The target was nucleoid-associated protein Cflav_PD1545 from bacteria.

Target sequence: MSSIGKLMKQAARMQQQMEEIQAQLAARTVEATSGGGAVKVVARCDGTLASIKVDPQALNPADAQLVEDMILTATNQALAQAKDISNKEMGKVTSGFNLPGLT

Starting antibody Fv: VH: QVHLVQSGAEVKKPGASVKVSCKASGYTSTFSVIHWVRQAPGQRLEWMGWIIPDFGYTRYSQKFQDRVTITRDTSASTAYMELSSLRSEDTAVYYCALWLYTPDEGLPAIWGQGTMVTVSS VL: DIVMTQSPDSLAVSLGERATINCKSSQNLLSSSNQENYLAWYQQKPGQPPKLLFYWASIRQSGVPDRFSGSGSGTDFTLTISSLQAEDVAVYYCHQLFSHNQTFGGGTKVEIK

All structures and effects on binding were computed with a predictive model, not measured.

The first variant was H:F55S/L:Y55R (H: and L: mark the antibody's heavy and light chains, each numbered sequentially; unprefixed residues are the target's). H:F55, in CDR-H2, lay against helical residues Q15, M18, E19, Q22 and M90, while L:Y55, in the framework, touched L7 and P100. Predicted affinity fell sharply, and no reliable complex was obtained. Both substitutions removed an aromatic ring from a largely nonpolar contact, so either could have been responsible.

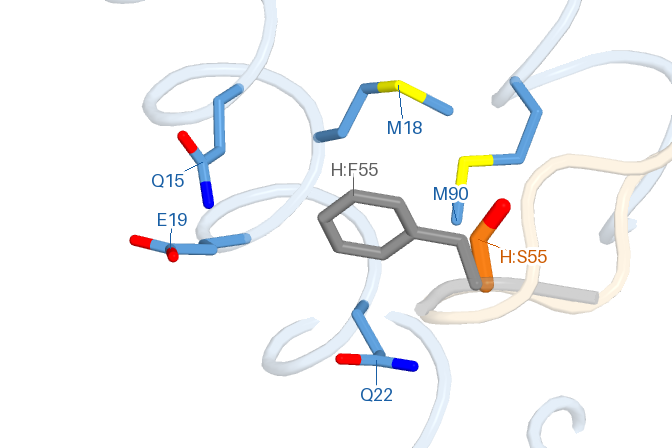
H:F55S overlaid on the earlier pose near Q15, M18, E19, Q22 and M90, with the old side chain gray, the new one orange and target residues blue. Each close-up shows one of several predicted models, with close polar atoms joined by dashes; the text follows the consensus of the predictions, so the two can differ.

H:Y57D replaced a CDR-H2 tyrosine that rested on M18, N87, M90, G91 and T94. Predicted affinity decreased. Of these partners, the aspartate kept only M90, and new contacts elsewhere, including H:W50 with T94, did not compensate. A short, charged side chain probably covered this helical surface poorly.

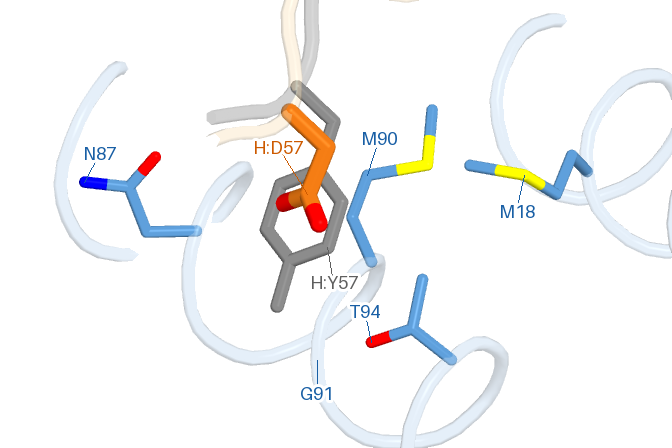
H:Y57D with M18, N87, M90, G91 and T94.

L:S33N altered a CDR-L1 serine that was hydrogen-bonded to the loop residue N98. Predicted affinity was essentially unchanged, and the starting design was retained. The asparagine only grazed N98, suggesting that the original bond contributed little.

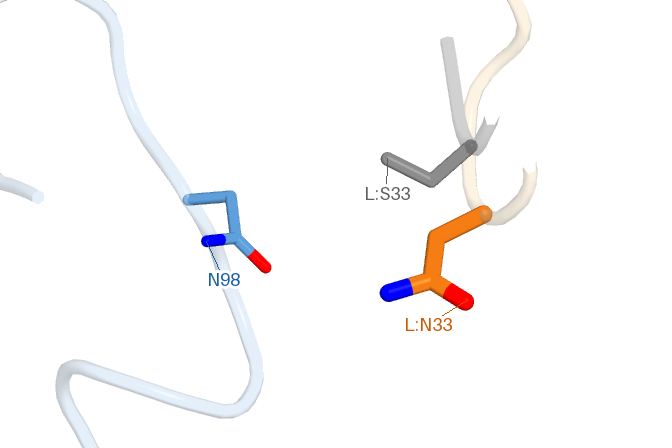
L:S33N beside N98.

H:F55L/H:Y101R changed the phenylalanine over M18 and M90 together with a CDR-H3 tyrosine, which contacted L7, M8, A11 and L99 and hydrogen-bonded to the P100 backbone. The pair was computed to be strongly unfavorable, and the model could not place the antibody with confidence. Arginine may have been a poor match for the hydrophobic patch, although the smaller leucine could also have contributed.

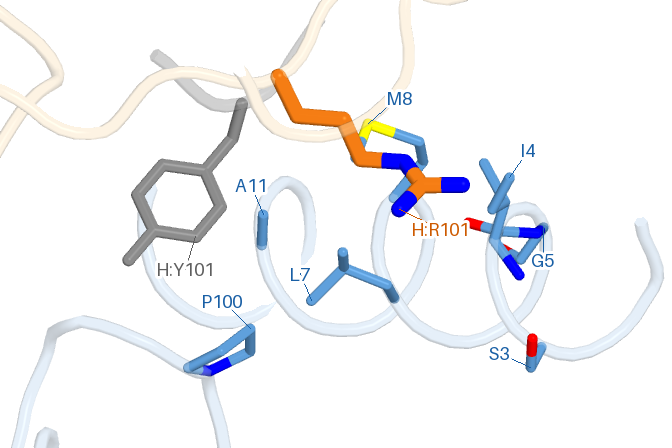
H:Y101R overlaid on the earlier pose, with residues including L7, M8, A11 and P100.

H:Y101N changed that same tyrosine, with its contacts to L7, M8, A11, L99 and P100, on its own. Predicted affinity fell steeply, leaving no dependable binding geometry. A small polar amide presumably could not replace the ring among these nonpolar side chains.

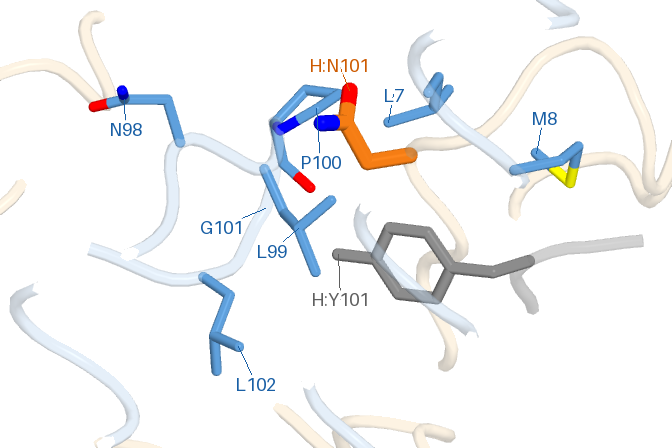
H:Y101N overlaid on the earlier pose, with residues including L7, M8, L99 and P100.

H:Y101I placed a branched aliphatic residue where the tyrosine had met the same patch and the P100 backbone. Predicted affinity held roughly level, and the substitution was not kept. Isoleucine still touched L7 and M8 but lacked the hydrogen bond. Nearby, H:W50 replaced H:H35 in bonding to the G101 backbone, H:W99 lost P100 and G101, and the light chain gained contacts with S3 and T103. The contrast with asparagine suggested that hydrophobicity mattered more here than the ring or its hydroxyl.

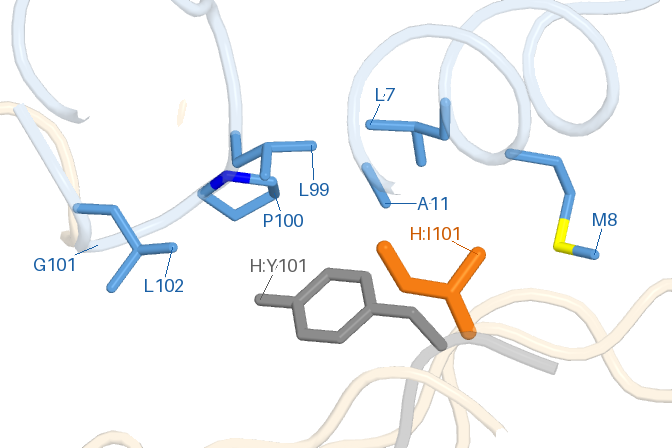
H:Y101I with residues including L7, M8, A11, L99 and P100.

In H:Y57S/L:N34S, serines replaced the tyrosine spanning M18, N87, M90, G91 and T94 and a CDR-L1 asparagine touching N98. A large decrease in predicted affinity followed, with no credible pose. Loss of the tyrosine's broad coverage was a plausible cause, but its effect could not be separated from the light-chain change.

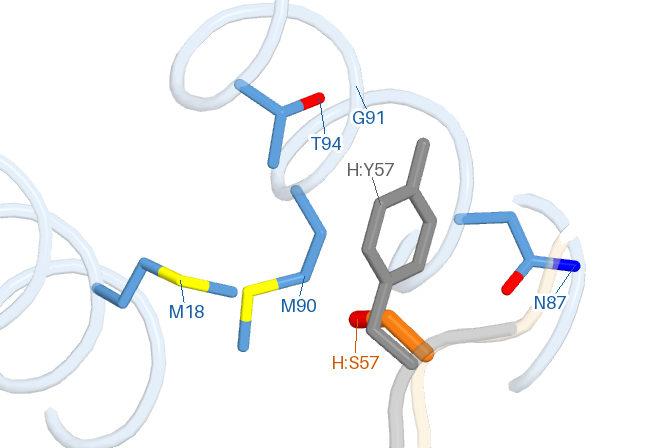
H:Y57S overlaid on the earlier pose near M18, N87, M90, G91 and T94.

H:G56D/H:Y57G altered adjacent CDR-H2 residues: a glycine that scarcely reached K83, and the tyrosine lying across M18 and the N87–T94 stretch. Predicted affinity fell. H:D56 formed a salt bridge with K83, but H:G57 made no persistent contact. The missing ring probably cost more than was recovered by the ion pair and by new contacts with T94, L7 and S3 elsewhere.

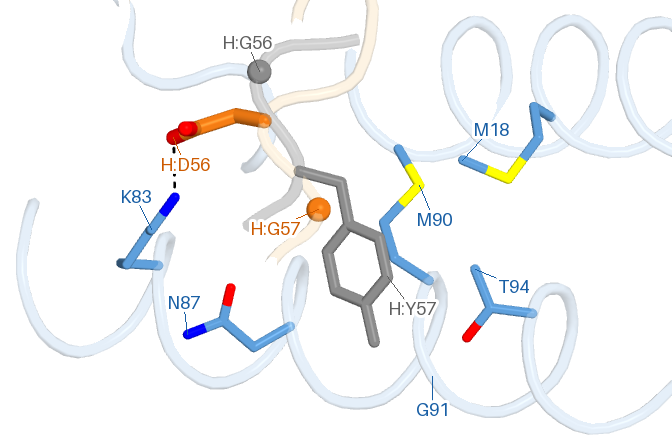
H:G56D/H:Y57G with M18, K83, N87, M90, G91 and T94.

H:Y57H put an imidazole in place of the phenol that contacted M18, N87, M90, G91 and T94. Predicted affinity rose, and this variant became the best design so far. Histidine preserved the contacts with M18, N87 and M90 and added a hydrogen bond to N87. The backbones of H:G56 and H:T58 also bonded to K83 and N87, respectively, and H:R59 reached T103. The compact polar ring appeared to retain the packing that aspartate and glycine had lost while letting the loop settle against the helix.

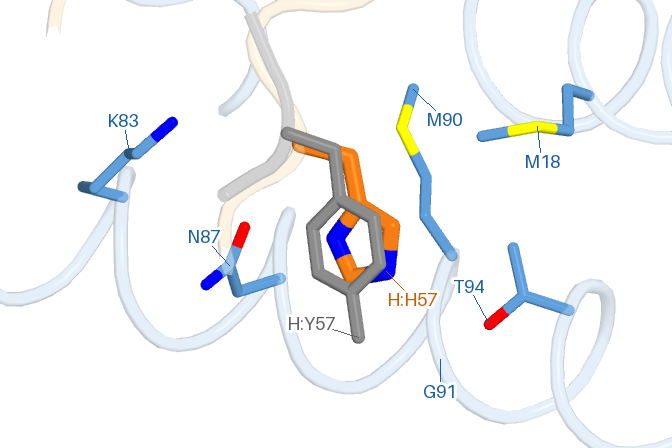
H:Y57H with M18, K83, N87, M90, G91 and T94.

L:L97M, made on the H:Y57H design, changed a CDR-L3 leucine that touched G101 and bonded through its backbone to T103. There was no appreciable change in predicted affinity, so leucine stayed. Methionine kept both interactions and also reached P100, while L:I59 met S3. The added contacts brought no evident gain, and either hydrophobic side chain seemed adequate.

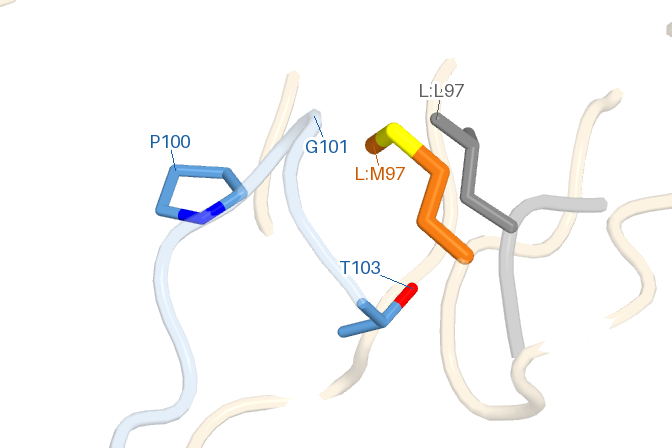
L:L97M with P100, G101 and T103.

H:F55N/H:R59S replaced the phenylalanine on the helical surface around M18 and a CDR-H2 arginine that lay against T103 and hydrogen-bonded to its backbone. Predicted affinity dropped markedly, and the arrangement of the complex became uncertain. Shorter polar residues may have weakened the hold on both the helices and the target's tail, although their shares were unresolved.

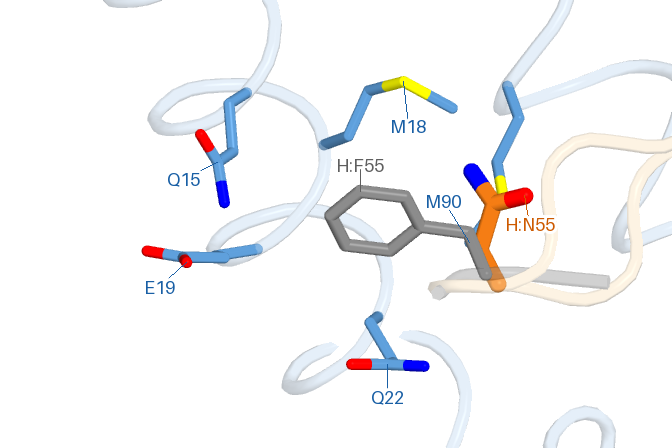
H:F55N overlaid on the earlier pose near Q15, M18, E19, Q22 and M90.

H:I52D substituted a CDR-H2 isoleucine in contact with M18 and L102. This single change was computed to be highly unfavorable and yielded no trustworthy pose. Burying a carboxylate between methionine and leucine would likely cost it its surrounding water without supplying a charged partner.

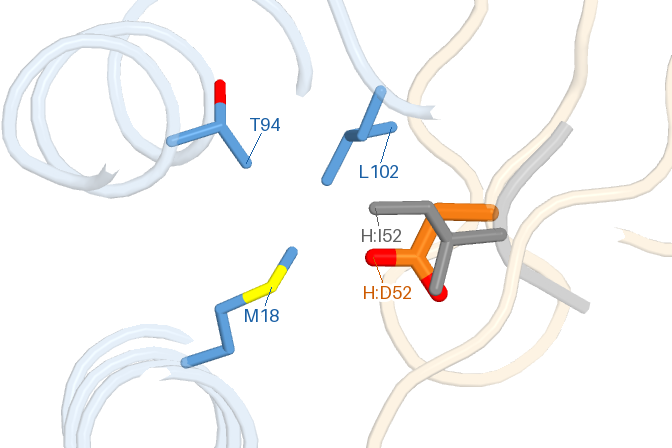
H:I52D overlaid on the earlier pose near M18, T94 and L102.

H:G56D/H:T102S changed the glycine whose backbone now bonded to K83 and a CDR-H3 threonine that only brushed M8. Predicted affinity increased, and both substitutions were carried forward. H:D56 kept the backbone bond and added a salt bridge to K83, this time with a ring still present at heavy-chain position 57. H:S102 remained marginal to M8. The ion pair was the likelier source of the gain, though neither substitution was tested alone.

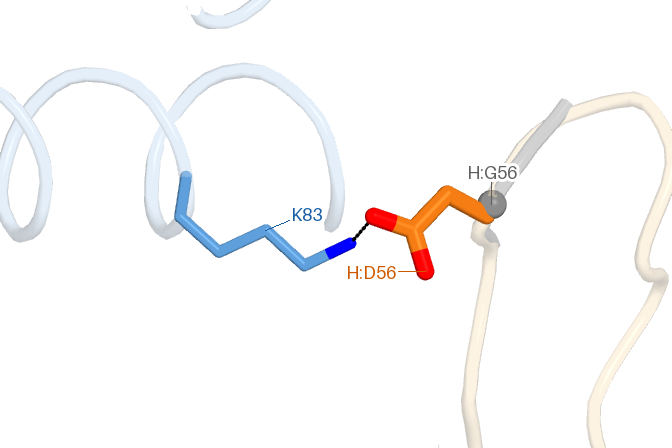
H:G56D beside K83.

H:F55E/H:P103S was built on this new design. The phenylalanine had contacted Q15, M18, E19, Q22 and M90, and the CDR-H3 proline had touched M8. Predicted affinity decreased greatly, and no convincing complex emerged. Glutamate would have brought a negative charge close to E19 and the methionines, while losing proline may have loosened CDR-H3; either could explain the result.

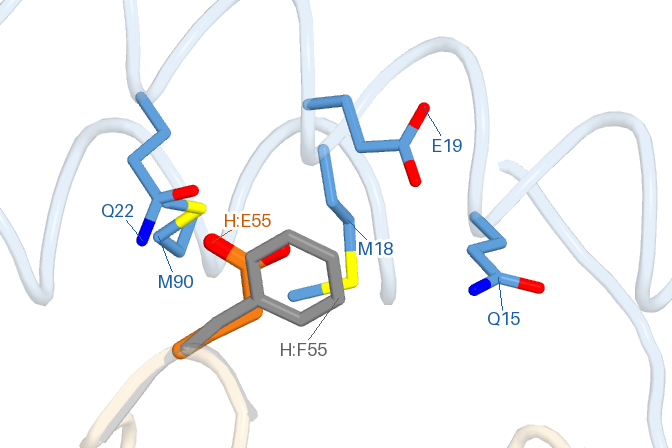
H:F55E overlaid on the earlier pose near Q15, M18, E19, Q22 and M90.

H:D54Y/H:F55Y introduced tyrosines in place of a CDR-H2 aspartate at the fringe of Q22 and the neighboring phenylalanine over M18 and M90. Predicted affinity fell substantially, with no well-defined pose. Keeping an aromatic ring was therefore not sufficient in this combination. The added hydroxyl or the bulk of H:Y54 may have interfered, but the original contacts did not reveal which.

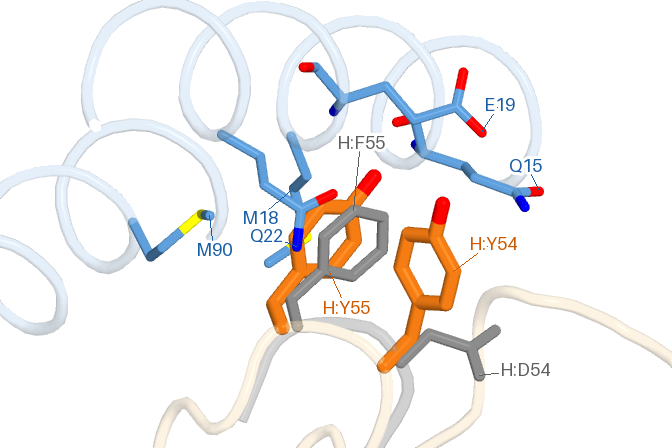
H:D54Y/H:F55Y overlaid on the earlier pose near Q15, M18, E19, Q22 and M90.

L:W56M replaced a CDR-L2 tryptophan that lay against L7 and P100. Predicted affinity rose, and the substitution was kept. Methionine retained P100 and contacted I4 instead of L7. In the heavy chain, H:H57 gained T94, H:T58 added a hydrogen bond to N87, and H:W50 took over the G101 backbone bond from H:H35. The H:W50 bond to T103 and the H:I52 contact with L102 were lost. A slimmer, flexible side chain may have let the target seat better, although the changes were too dispersed to establish one cause.

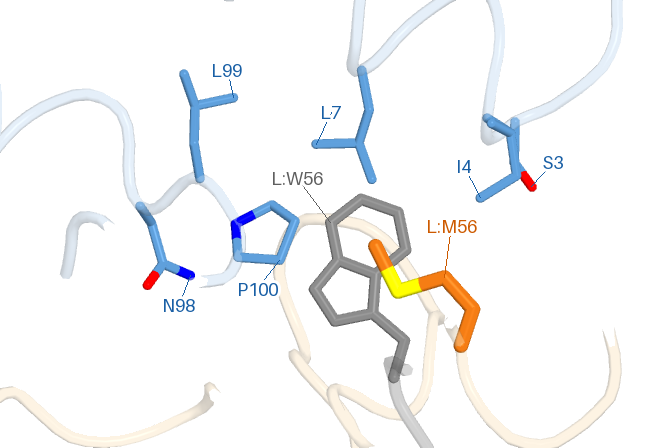
L:W56M with residues including S3, I4, L7 and P100.

The best design overall carried H:G56D/H:Y57H/H:T102S/L:W56M. Its predicted affinity was far higher than that of the starting design, and its interface was modelled with confidence.

Final sequence: VH: QVHLVQSGAEVKKPGASVKVSCKASGYTSTFSVIHWVRQAPGQRLEWMGWIIPDFDHTRYSQKFQDRVTITRDTSASTAYMELSSLRSEDTAVYYCALWLYSPDEGLPAIWGQGTMVTVSS VL: DIVMTQSPDSLAVSLGERATINCKSSQNLLSSSNQENYLAWYQQKPGQPPKLLFYMASIRQSGVPDRFSGSGSGTDFTLTISSLQAEDVAVYYCHQLFSHNQTFGGGTKVEIK

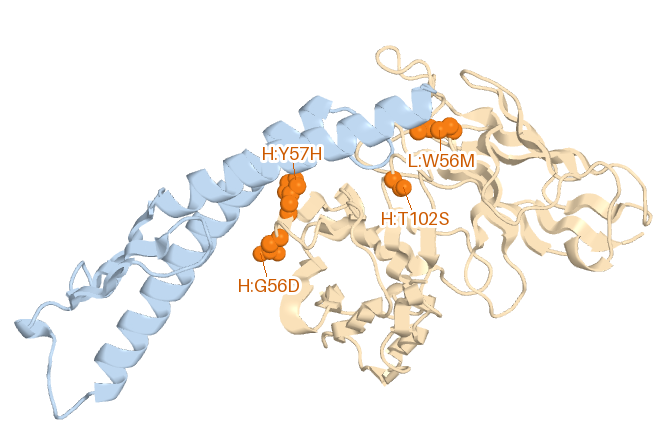
The final complex, with the target pale blue, the binder pale orange and side chains differing from the start shown as orange spheres.

The predictions favored a binder that covered the target's hydrophobic helical surfaces while holding its N98–T103 tail. Around M18 and M90, they favored nonpolar H:I52 and H:F55. Every variant that replaced H:F55 was strongly unfavorable, though each also carried another substitution. At the polar edge of this patch, they favored histidine at heavy-chain position 57, combining packing with hydrogen bonds to N87 and T94, and probably aspartate at position 56, opposite K83.

Near I4, L7, M8 and P100, the model preferred hydrophobic side chains: tyrosine or isoleucine at heavy-chain position 101, and methionine over tryptophan at light-chain position 56. The tail was held by packing from H:F31, H:V33 and H:W50 on L102 and by hydrogen bonds from both chains, with some latitude at L:S33 and L:L97. The changes to avoid, according to the predictions, were charged or small polar residues on the hydrophobic patches and loss of the ring at heavy-chain position 57, even in exchange for a neighboring salt bridge.